Editing a nanobody against a bacterial DUF4406 protein

The target is a bacterial DUF4406 domain-containing protein, or possibly one domain of it: MKIYIAGKITKCLNFKAKFGAAEEKLCAEGHIVMNPAVLPGRFDFDDYMHICYAMIDVCDAVYFLDNWQDSRGAKLEMEYSIASGKMVLFEAMQAENLGNMMI

The starting design is a nanobody, numbered sequentially along its chain: QVQLQESGGGLVQAGGSLRLSCAASGSIVSLYIITWYRQAPGKQREWVATMSRIGVIFYASSVEGRFTLSRDNAKNTVYLQMNSLKPEDTAVYYCNLSDLRGEYWGQGTQVTVSS

Co-folded model of the target and the binder:
């Protein structure tokens, strides 16, 4: 699948390592990974949201790191992914078929 | 300008129940992603629950099955029903509304669960 990684970047000192580890794992599982942590810094929040929504649009699924709940951007991406009919995956759940959307 | 007022906190015995309220003014709660956080003394703020604008709800594993997040659009109020309370649930609880433009916080309401 094509998979976008969502998680906390702002005020997260090790975000590049967290996103990189997730990318490495998902690539090893045979997926094509869209990693937004490689985007250059110092753009506005709205710029990043515009770019990241376009990245999500071209993916089949969004993989949420276990810190996503503390990020306004990742919470917005969660809502966008649900509204766009994307498969929603969580780092803590381990398997794609365990129910990707919790109600 | 959105303003949030939490209420409903207090002292309760373990196993008891409380319902927290977050009343909003200046905008409508259904336009936002709704999140409850909590913070115990000396600890980092902890995520409790999130509701999307379309009503999809996520809970922290520590509260799932015990806490229920809801909203009442007519009263412009968000609720957190907390059942089977434990001493570990003792914290200041914060309501958060988020959208693309920003986020808004209440001042918090204290919940104390005695053993």
């Amino acid at each position: 699948m094509k998979i976008y990684i969502a998680g906390k970047i702002t005020k997260c000192l090790n975000f590049k390592a967290k996103f990189g580890a997730a990318e490495e794992k998902l690539c090893a599982e045979g997926h094509i990974v869209m990693n937004p942590a490689v985007l250059p810094g110092r753009f506005d929040f709205d710029d990043y949201m515009h770019i990241c929504y376009a990245m999500i649009d071209v993916c089949d699924a969004v993989y949420f790191l276990d810190n996503w709940q503390d990020s306004r951007g990742a919470k917005l991406e969660m809502e966008y992914s649900i509204a766009s009919g994307k498969m929603v995956l969580f780092e803590a759940m381990q398997a794609e078929n365990l129910g990707n959307m919790m109600i | 300008q959105v303003q949030l007022q939490e209420s409903g906190g207090g002292l309760v015995q373990a196993g008891g129940s409380l319902r927290l309220s977050c009343a909003a003014s200046g905008s409508i709660v259904s336009l936002y992603i709704i999140t409850w956080y909590r913070q115990a003394p000396g600890k980092q703020r902890e995520w409790v629950a999130t509701m999307s604008r379309i009503g999809v709800i996520f809970y922290a594993s520590s509260v799932e099955g015990r806490f229920t997040l809801s909203r009442d659009n007519a009263k412009n109020t968000v609720y957190l029903q907390m059942n089977s309370l434990k001493p570990e649930d003792t914290a200041v609880y914060y309501c958060n509304l988020s959208d693309l433009r920003g986020e808004y916080w209440g001042q918090g309401t204290q919940v104390t669960v005695s053993s």

All structures and binding effects here are computed estimates that no experiment has tested.

The nanobody sits against a helical stretch of the target and a neighboring loop. Its Thr35, Tyr37, Asn96 and Ser98 hydrogen-bond to the target's Lys75, and its framework residues Tyr37 and Trp47 meet the target's Gln69. CDR1 lies beside that lysine, CDR2 covers the target's Trp68, Met78, Glu79, Ile82 and Phe90, and CDR3 runs past the target's Arg72.

What happens with S98W and R101H, both in CDR3? Ser98 hydrogen-bonds to the target's Lys75, while Arg101 only grazes the target's Arg72.

Prediction: The pair is computed to be strongly unfavorable, and the model cannot place the nanobody reliably. Tryptophan may be too bulky for the polar cluster around Lys75, though the histidine could also contribute.

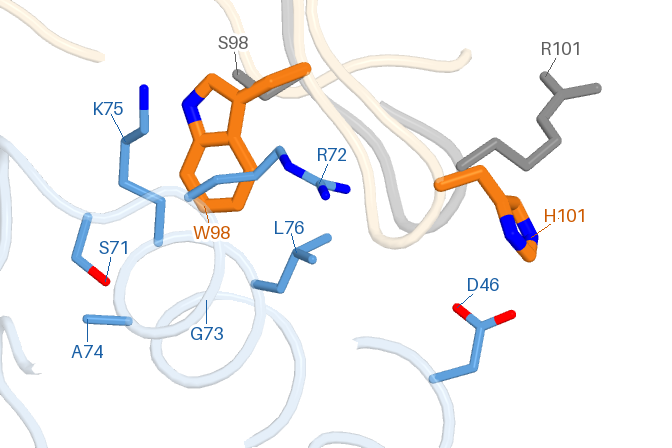
S98W and R101H overlaid on the earlier pose near the target's Arg72, Lys75 and Leu76, with old side chains gray, new ones orange and target residues blue. Throughout, dashed lines are the polar contacts of just the one model drawn; a bond that most other predictions lack is treated as absent in the text.

How does the starting design respond to S98W together with R53K? Ser98 bonds to the target's Lys75. Arg53, in CDR2, rests against the target's Glu79, forming a salt bridge and a backbone hydrogen bond with it.

Prediction: This design is predicted to weaken binding greatly, with no dependable pose. Lysine keeps the positive charge, so suspicion falls on the tryptophan shared with the previous design, but neither edit is tried alone.

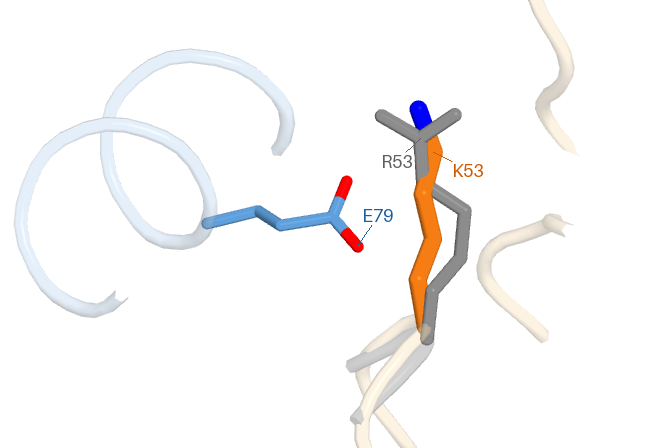
R53K overlaid on the earlier pose beside the target's Glu79.

What about I54D with G102S? Ile54, in CDR2, leans on the target's Ile82, and Gly102, in CDR3, just brushes the target's Arg72.

Prediction: The result is computed to be very unfavorable, and the binding arrangement becomes uncertain. Aspartate would put a charge against a hydrophobic side chain, while serine could restrict a backbone that glycine leaves flexible. Either might be responsible.

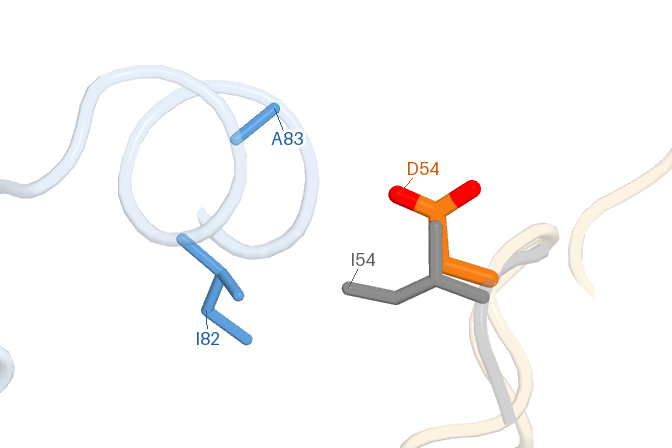
I54D near the target's Ile82 and Ala83.

What does D99V do by itself? Asp99, in CDR3, makes a backbone hydrogen bond with the target's Arg72.

Prediction: This single edit is predicted to weaken binding sharply, leaving no trustworthy pose. A backbone bond could in principle survive the swap, so the contact alone does not explain the loss. Aspartate may support the loop's shape or complement the positive charge nearby.

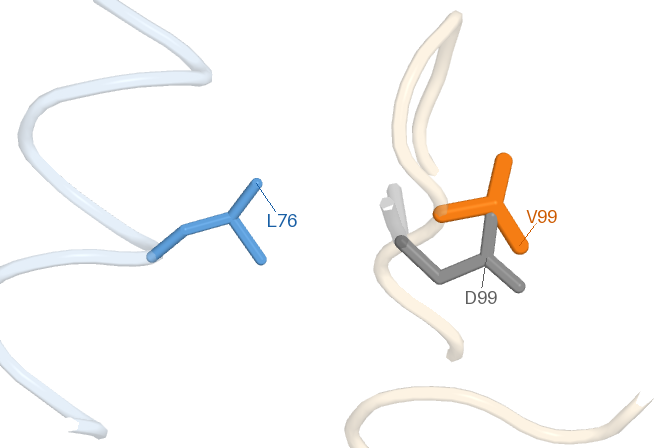
D99V near the target's Leu76.

How do I33K and L100I fare together? Ile33, in CDR1, nestles against the target's Lys75, Leu76 and Glu79. Leu100, in CDR3, touches the target's Met49 and makes a backbone hydrogen bond with its Arg72.

Prediction: The combination is computed to be highly unfavorable, and its placement is unresolved. A lysine at 33 would bring a long, charged chain close to Lys75, a plausible cost, although the change of branching at 100 may matter too.

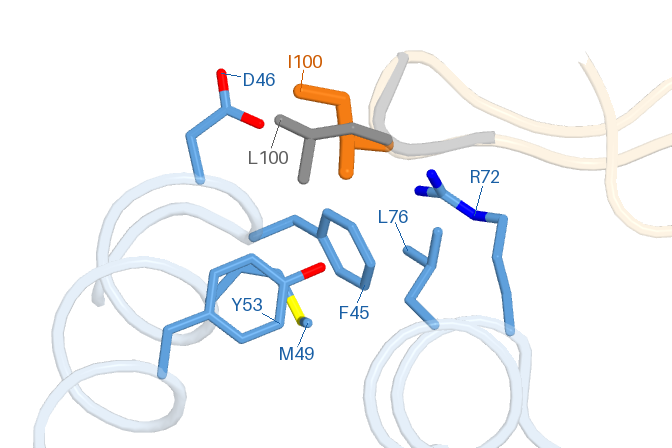
L100I overlaid on the earlier pose among the target's Met49, Tyr53, Arg72 and Leu76.

And if L100I is paired with I57R? Leu100 meets the target's Met49 and Arg72, whereas Ile57, in CDR2, has no lasting contact with the target.

Prediction: Binding is predicted to weaken, and again no reliable pose emerges. Both designs containing L100I lose ground, which hints that isoleucine fits this loop less well, but each has another edit. The starting design remains the best design so far.

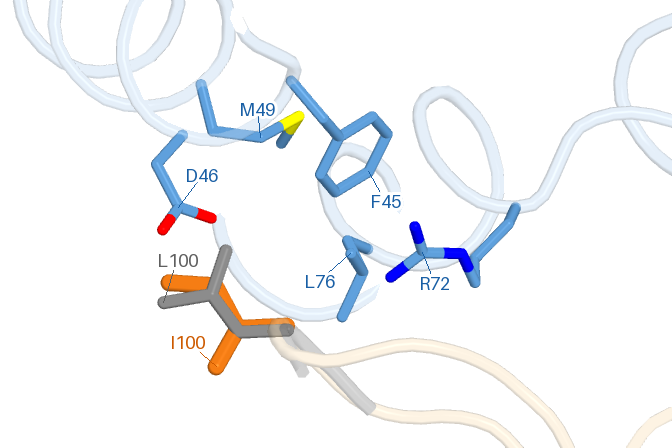
L100I overlaid on the earlier pose near the target's Phe45, Met49 and Arg72.

What follows from S98D alone? The edit replaces the CDR3 serine that hydrogen-bonds to the target's Lys75.

Prediction: The edit is computed to be favorable. Asp98 lies against the target's Arg72 and forms salt bridges with both Arg72 and Lys75. A short acidic side chain seems well matched to these positive neighbors, where tryptophan offered bulk without charge. S98D is carried forward in the new best design so far.

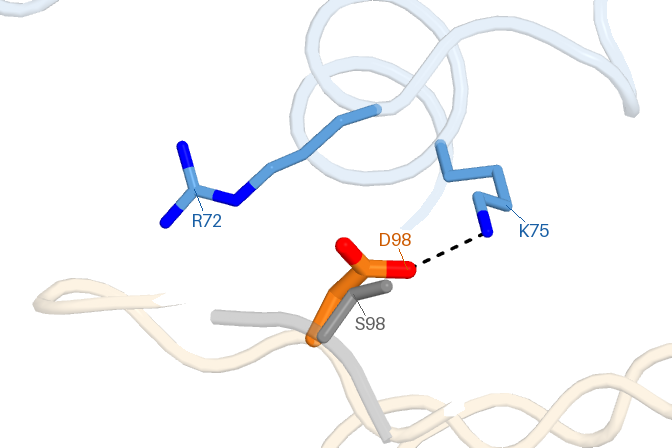
S98D with the target's Arg72 and Lys75.

What is the effect of adding R53Y? In the best design so far, Arg53 lies along the target's Glu79 and makes a backbone hydrogen bond with it.

Prediction: Tyrosine is predicted to weaken binding substantially, and the complex cannot be modeled with confidence. Losing a positive charge near glutamate may hurt, but lysine also appeared in an unfavorable design, so arginine's reach and shape could matter as well.

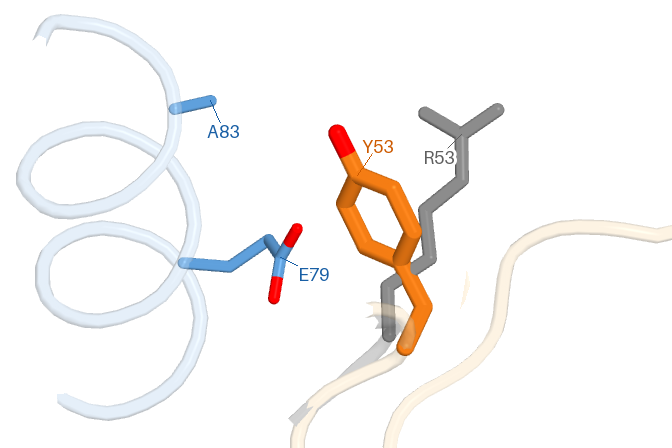
R53Y overlaid on the earlier pose near the target's Glu79 and Ala83.

What comes of Y32H with F58W? Tyr32, in CDR1, makes no persistent contact. Phe58, in CDR2, sits on a hydrophobic patch formed by the target's Trp68, Met78 and Phe90.

Prediction: Together they are computed to be unfavorable. Trp58 keeps the patch and also reaches the target's Ile103, while His32 still has no steady partner. The contacts do not account for the decline, and touching more of the target evidently does not guarantee a gain.

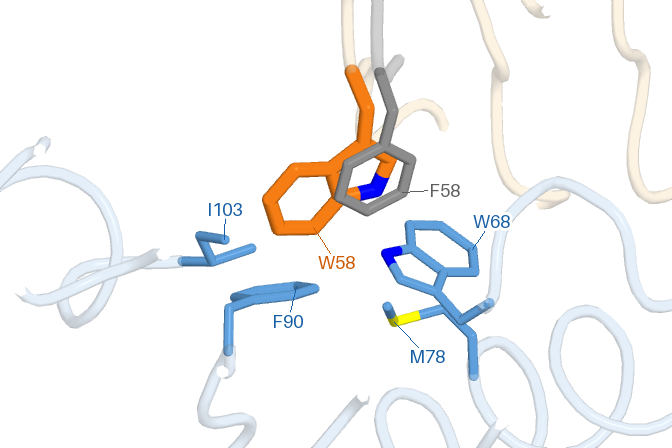
F58W with the target's Trp68, Met78, Phe90 and Ile103.

How does T35Y with F58S turn out? Thr35, in CDR1, hydrogen-bonds to the target's Lys75, and Phe58 covers the target's Trp68, Met78 and Phe90.

Prediction: A large weakening of binding is predicted, with no credible pose. Serine would leave the hydrophobic patch mostly uncovered, and tyrosine may crowd the groups around Lys75. Their shares of the loss cannot be separated.

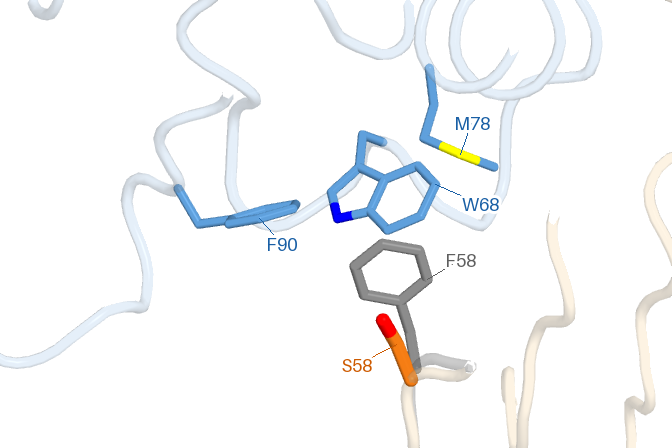
F58S overlaid on the earlier pose by the target's Trp68, Met78 and Phe90.

What if F58M is combined with E103R? Phe58 occupies the same hydrophobic patch, and the nanobody's Glu103, in CDR3, rests against the target's Arg72.

Prediction: This pair is computed to be markedly unfavorable, and its position on the target is uncertain. Methionine is hydrophobic but lacks a flat ring, and arginine at 103 would face another positive charge. Phenylalanine may fit best at 58, though every replacement comes with a second edit.

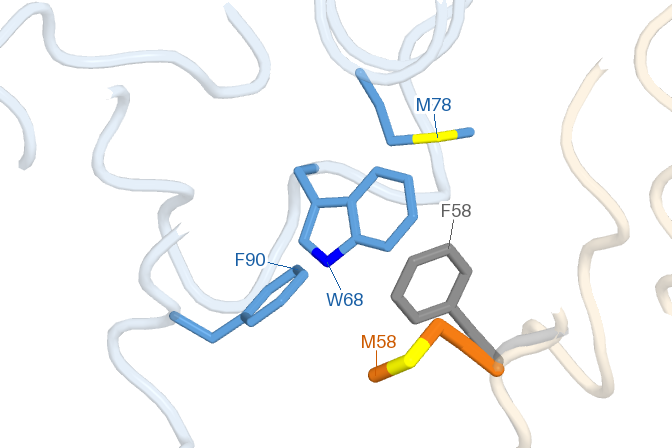
F58M overlaid on the earlier pose by the target's Trp68, Met78 and Phe90.

Where do I33Q and R101V lead? Ile33 contacts the target's Lys75, Leu76 and Glu79, and Arg101 skims the target's Arg72.

Prediction: They are predicted to weaken binding considerably, and the model settles on no reliable arrangement. Like lysine, glutamine puts a polar group where a compact hydrocarbon sat. That is a likely cost, but an effect of valine on CDR3 cannot be excluded.

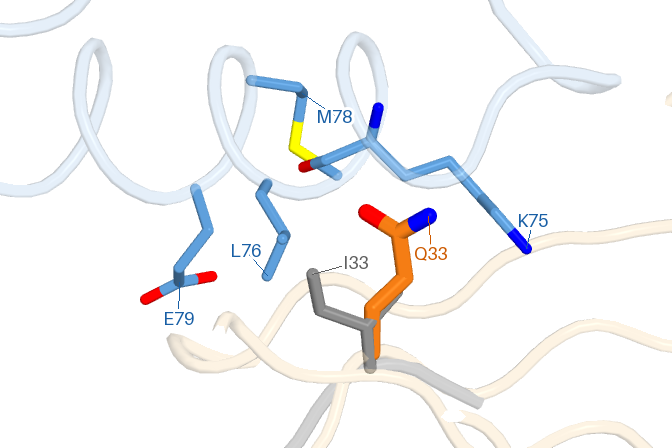
I33Q overlaid on the earlier pose near the target's Lys75, Leu76, Met78 and Glu79.

What results from I54V with R101E? Ile54 rests on the target's Ile82, and Arg101 lies at the fringe of the target's Arg72.

Prediction: The pair is computed to be favorable. Val54 lightly touches the target's Glu79 and Ile82, and Glu101 only grazes Arg72, so the contacts explain little. Valine stays hydrophobic, unlike the earlier aspartate, and glutamate may suit the positive surroundings better than arginine, histidine or valine. Both edits join S98D in the best design so far.

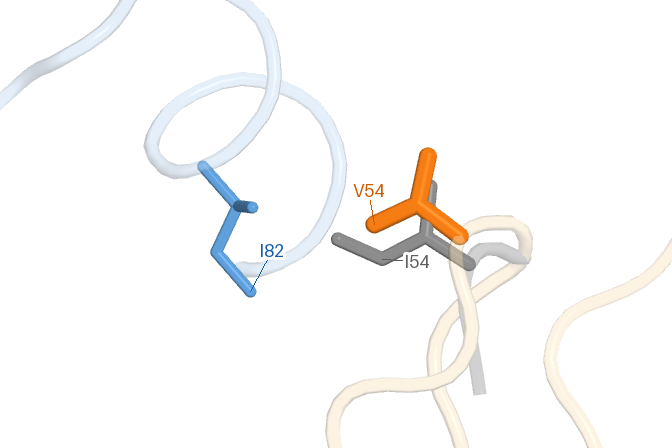
I54V beside the target's Ile82.

What does I33D do on this background? Ile33 still lies against the target's Lys75, Leu76 and Glu79.

Prediction: On its own, the edit is predicted to weaken binding severely, with no convincing pose. Although Lys75 is close, aspartate would also face the acidic Glu79 and the hydrophobic Leu76. This site probably needs a nonpolar surface more than a charge partner.

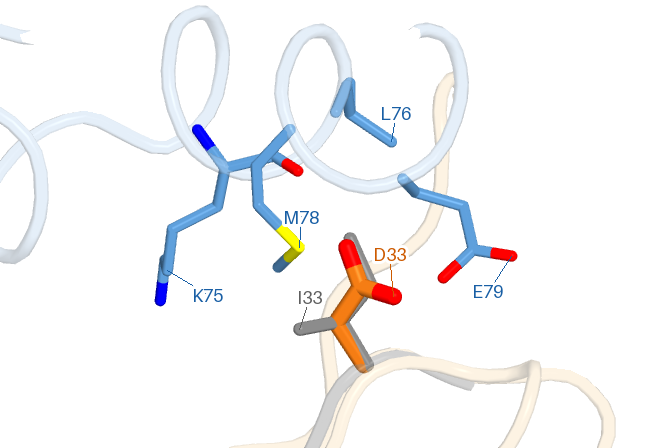
I33D overlaid on the earlier pose near the target's Lys75, Leu76, Met78 and Glu79.

How does the design fare with I33V and S52F? Ile33 meets the target's Lys75, Leu76 and Glu79, while Ser52, in CDR2, touches the target's Met78.

Prediction: The combination is computed to be strongly favorable, and the pose shifts. Phe52 spreads across the target's Trp68, Lys75, Met78 and Glu79, while Val33 keeps Lys75 and Glu79. The nanobody's Tyr32 now meets Leu76 and Glu79, and its Val54 gains a backbone hydrogen bond with Glu79. Its Leu100 loses contact with the target's Tyr53 and the backbone bond with Arg72. The ring probably fills space that serine left open, perhaps helped by the smaller valine, though neither edit is isolated. Both are carried forward.

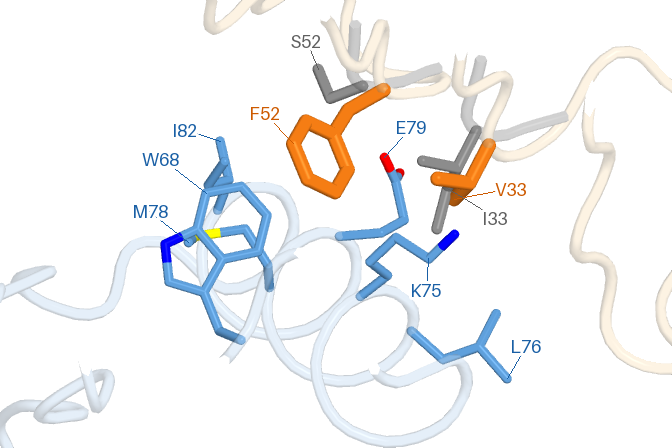
S52F and I33V among the target's Trp68, Lys75, Leu76, Met78, Glu79 and Ile82.

What happens with V33F and T50D? Val33 sits against the target's Lys75 and Glu79, and Thr50, in CDR2, brushes the target's Lys75.

Prediction: These edits are predicted to weaken binding greatly, and the pose becomes unreliable. Phenylalanine may be too large for position 33, while aspartate at 50 could bury a charge or disturb the bonds around Lys75. Neither edit is kept.

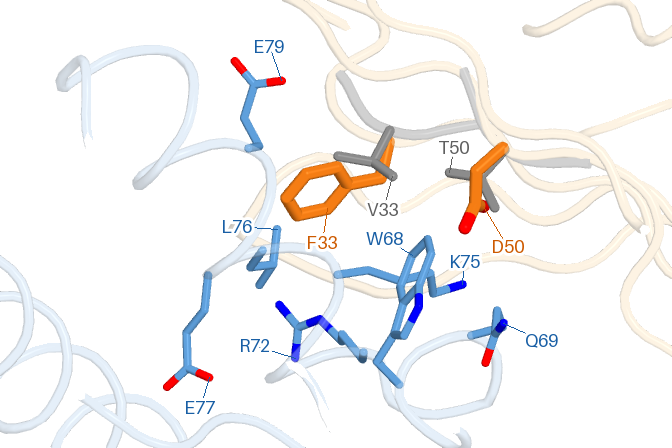
V33F and T50D overlaid on the earlier pose near the target's Trp68, Gln69, Lys75 and Glu79.

The best design overall carries I33V, S52F, I54V, S98D and R101E. It is predicted to bind much more strongly than the start, with a confidently modeled interface: QVQLQESGGGLVQAGGSLRLSCAASGSIVSLYVITWYRQAPGKQREWVATMFRVGVIFYASSVEGRFTLSRDNAKNTVYLQMNSLKPEDTAVYYCNLDDLEGEYWGQGTQVTVSS

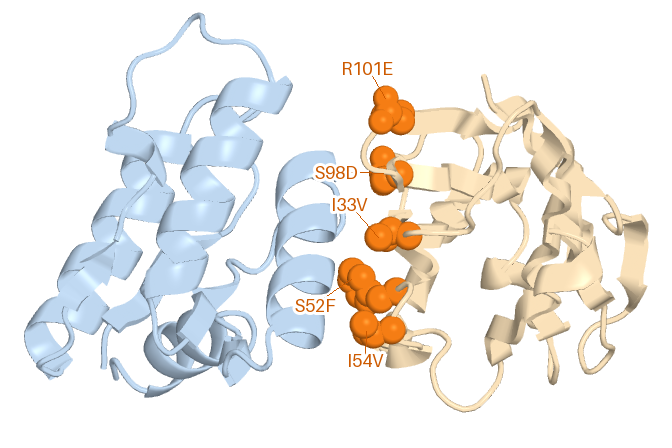
The whole final complex, with the target pale blue, the nanobody pale orange and side chains that differ from the start shown as orange spheres.

For this target, the predictions favor surrounding its Lys75 with hydrogen bonds from the nanobody's Thr35, Tyr37 and Asn96, and placing an aspartate at 98 to pair with both Lys75 and Arg72. They favor keeping Asp99 and Arg53, which make backbone bonds with the target's Arg72 and Glu79, along with Tyr37 and Trp47 against its Gln69. Glutamate at 101 may help, though it is never tried alone.

On the hydrophobic side, they favor phenylalanines at 52 and 58 over the target's Trp68 and Met78, Tyr32 against its Leu76 and Glu79, and small nonpolar side chains at 33, 54 and 56, the last two facing its Ile82. They argue most directly against aspartate at 33, tyrosine at 53 and valine at 99. Paired edits also suggest avoiding other polar or bulky residues at 33, large rings at 35 or 98, an acid at 54, and added positive charge near the target's Arg72.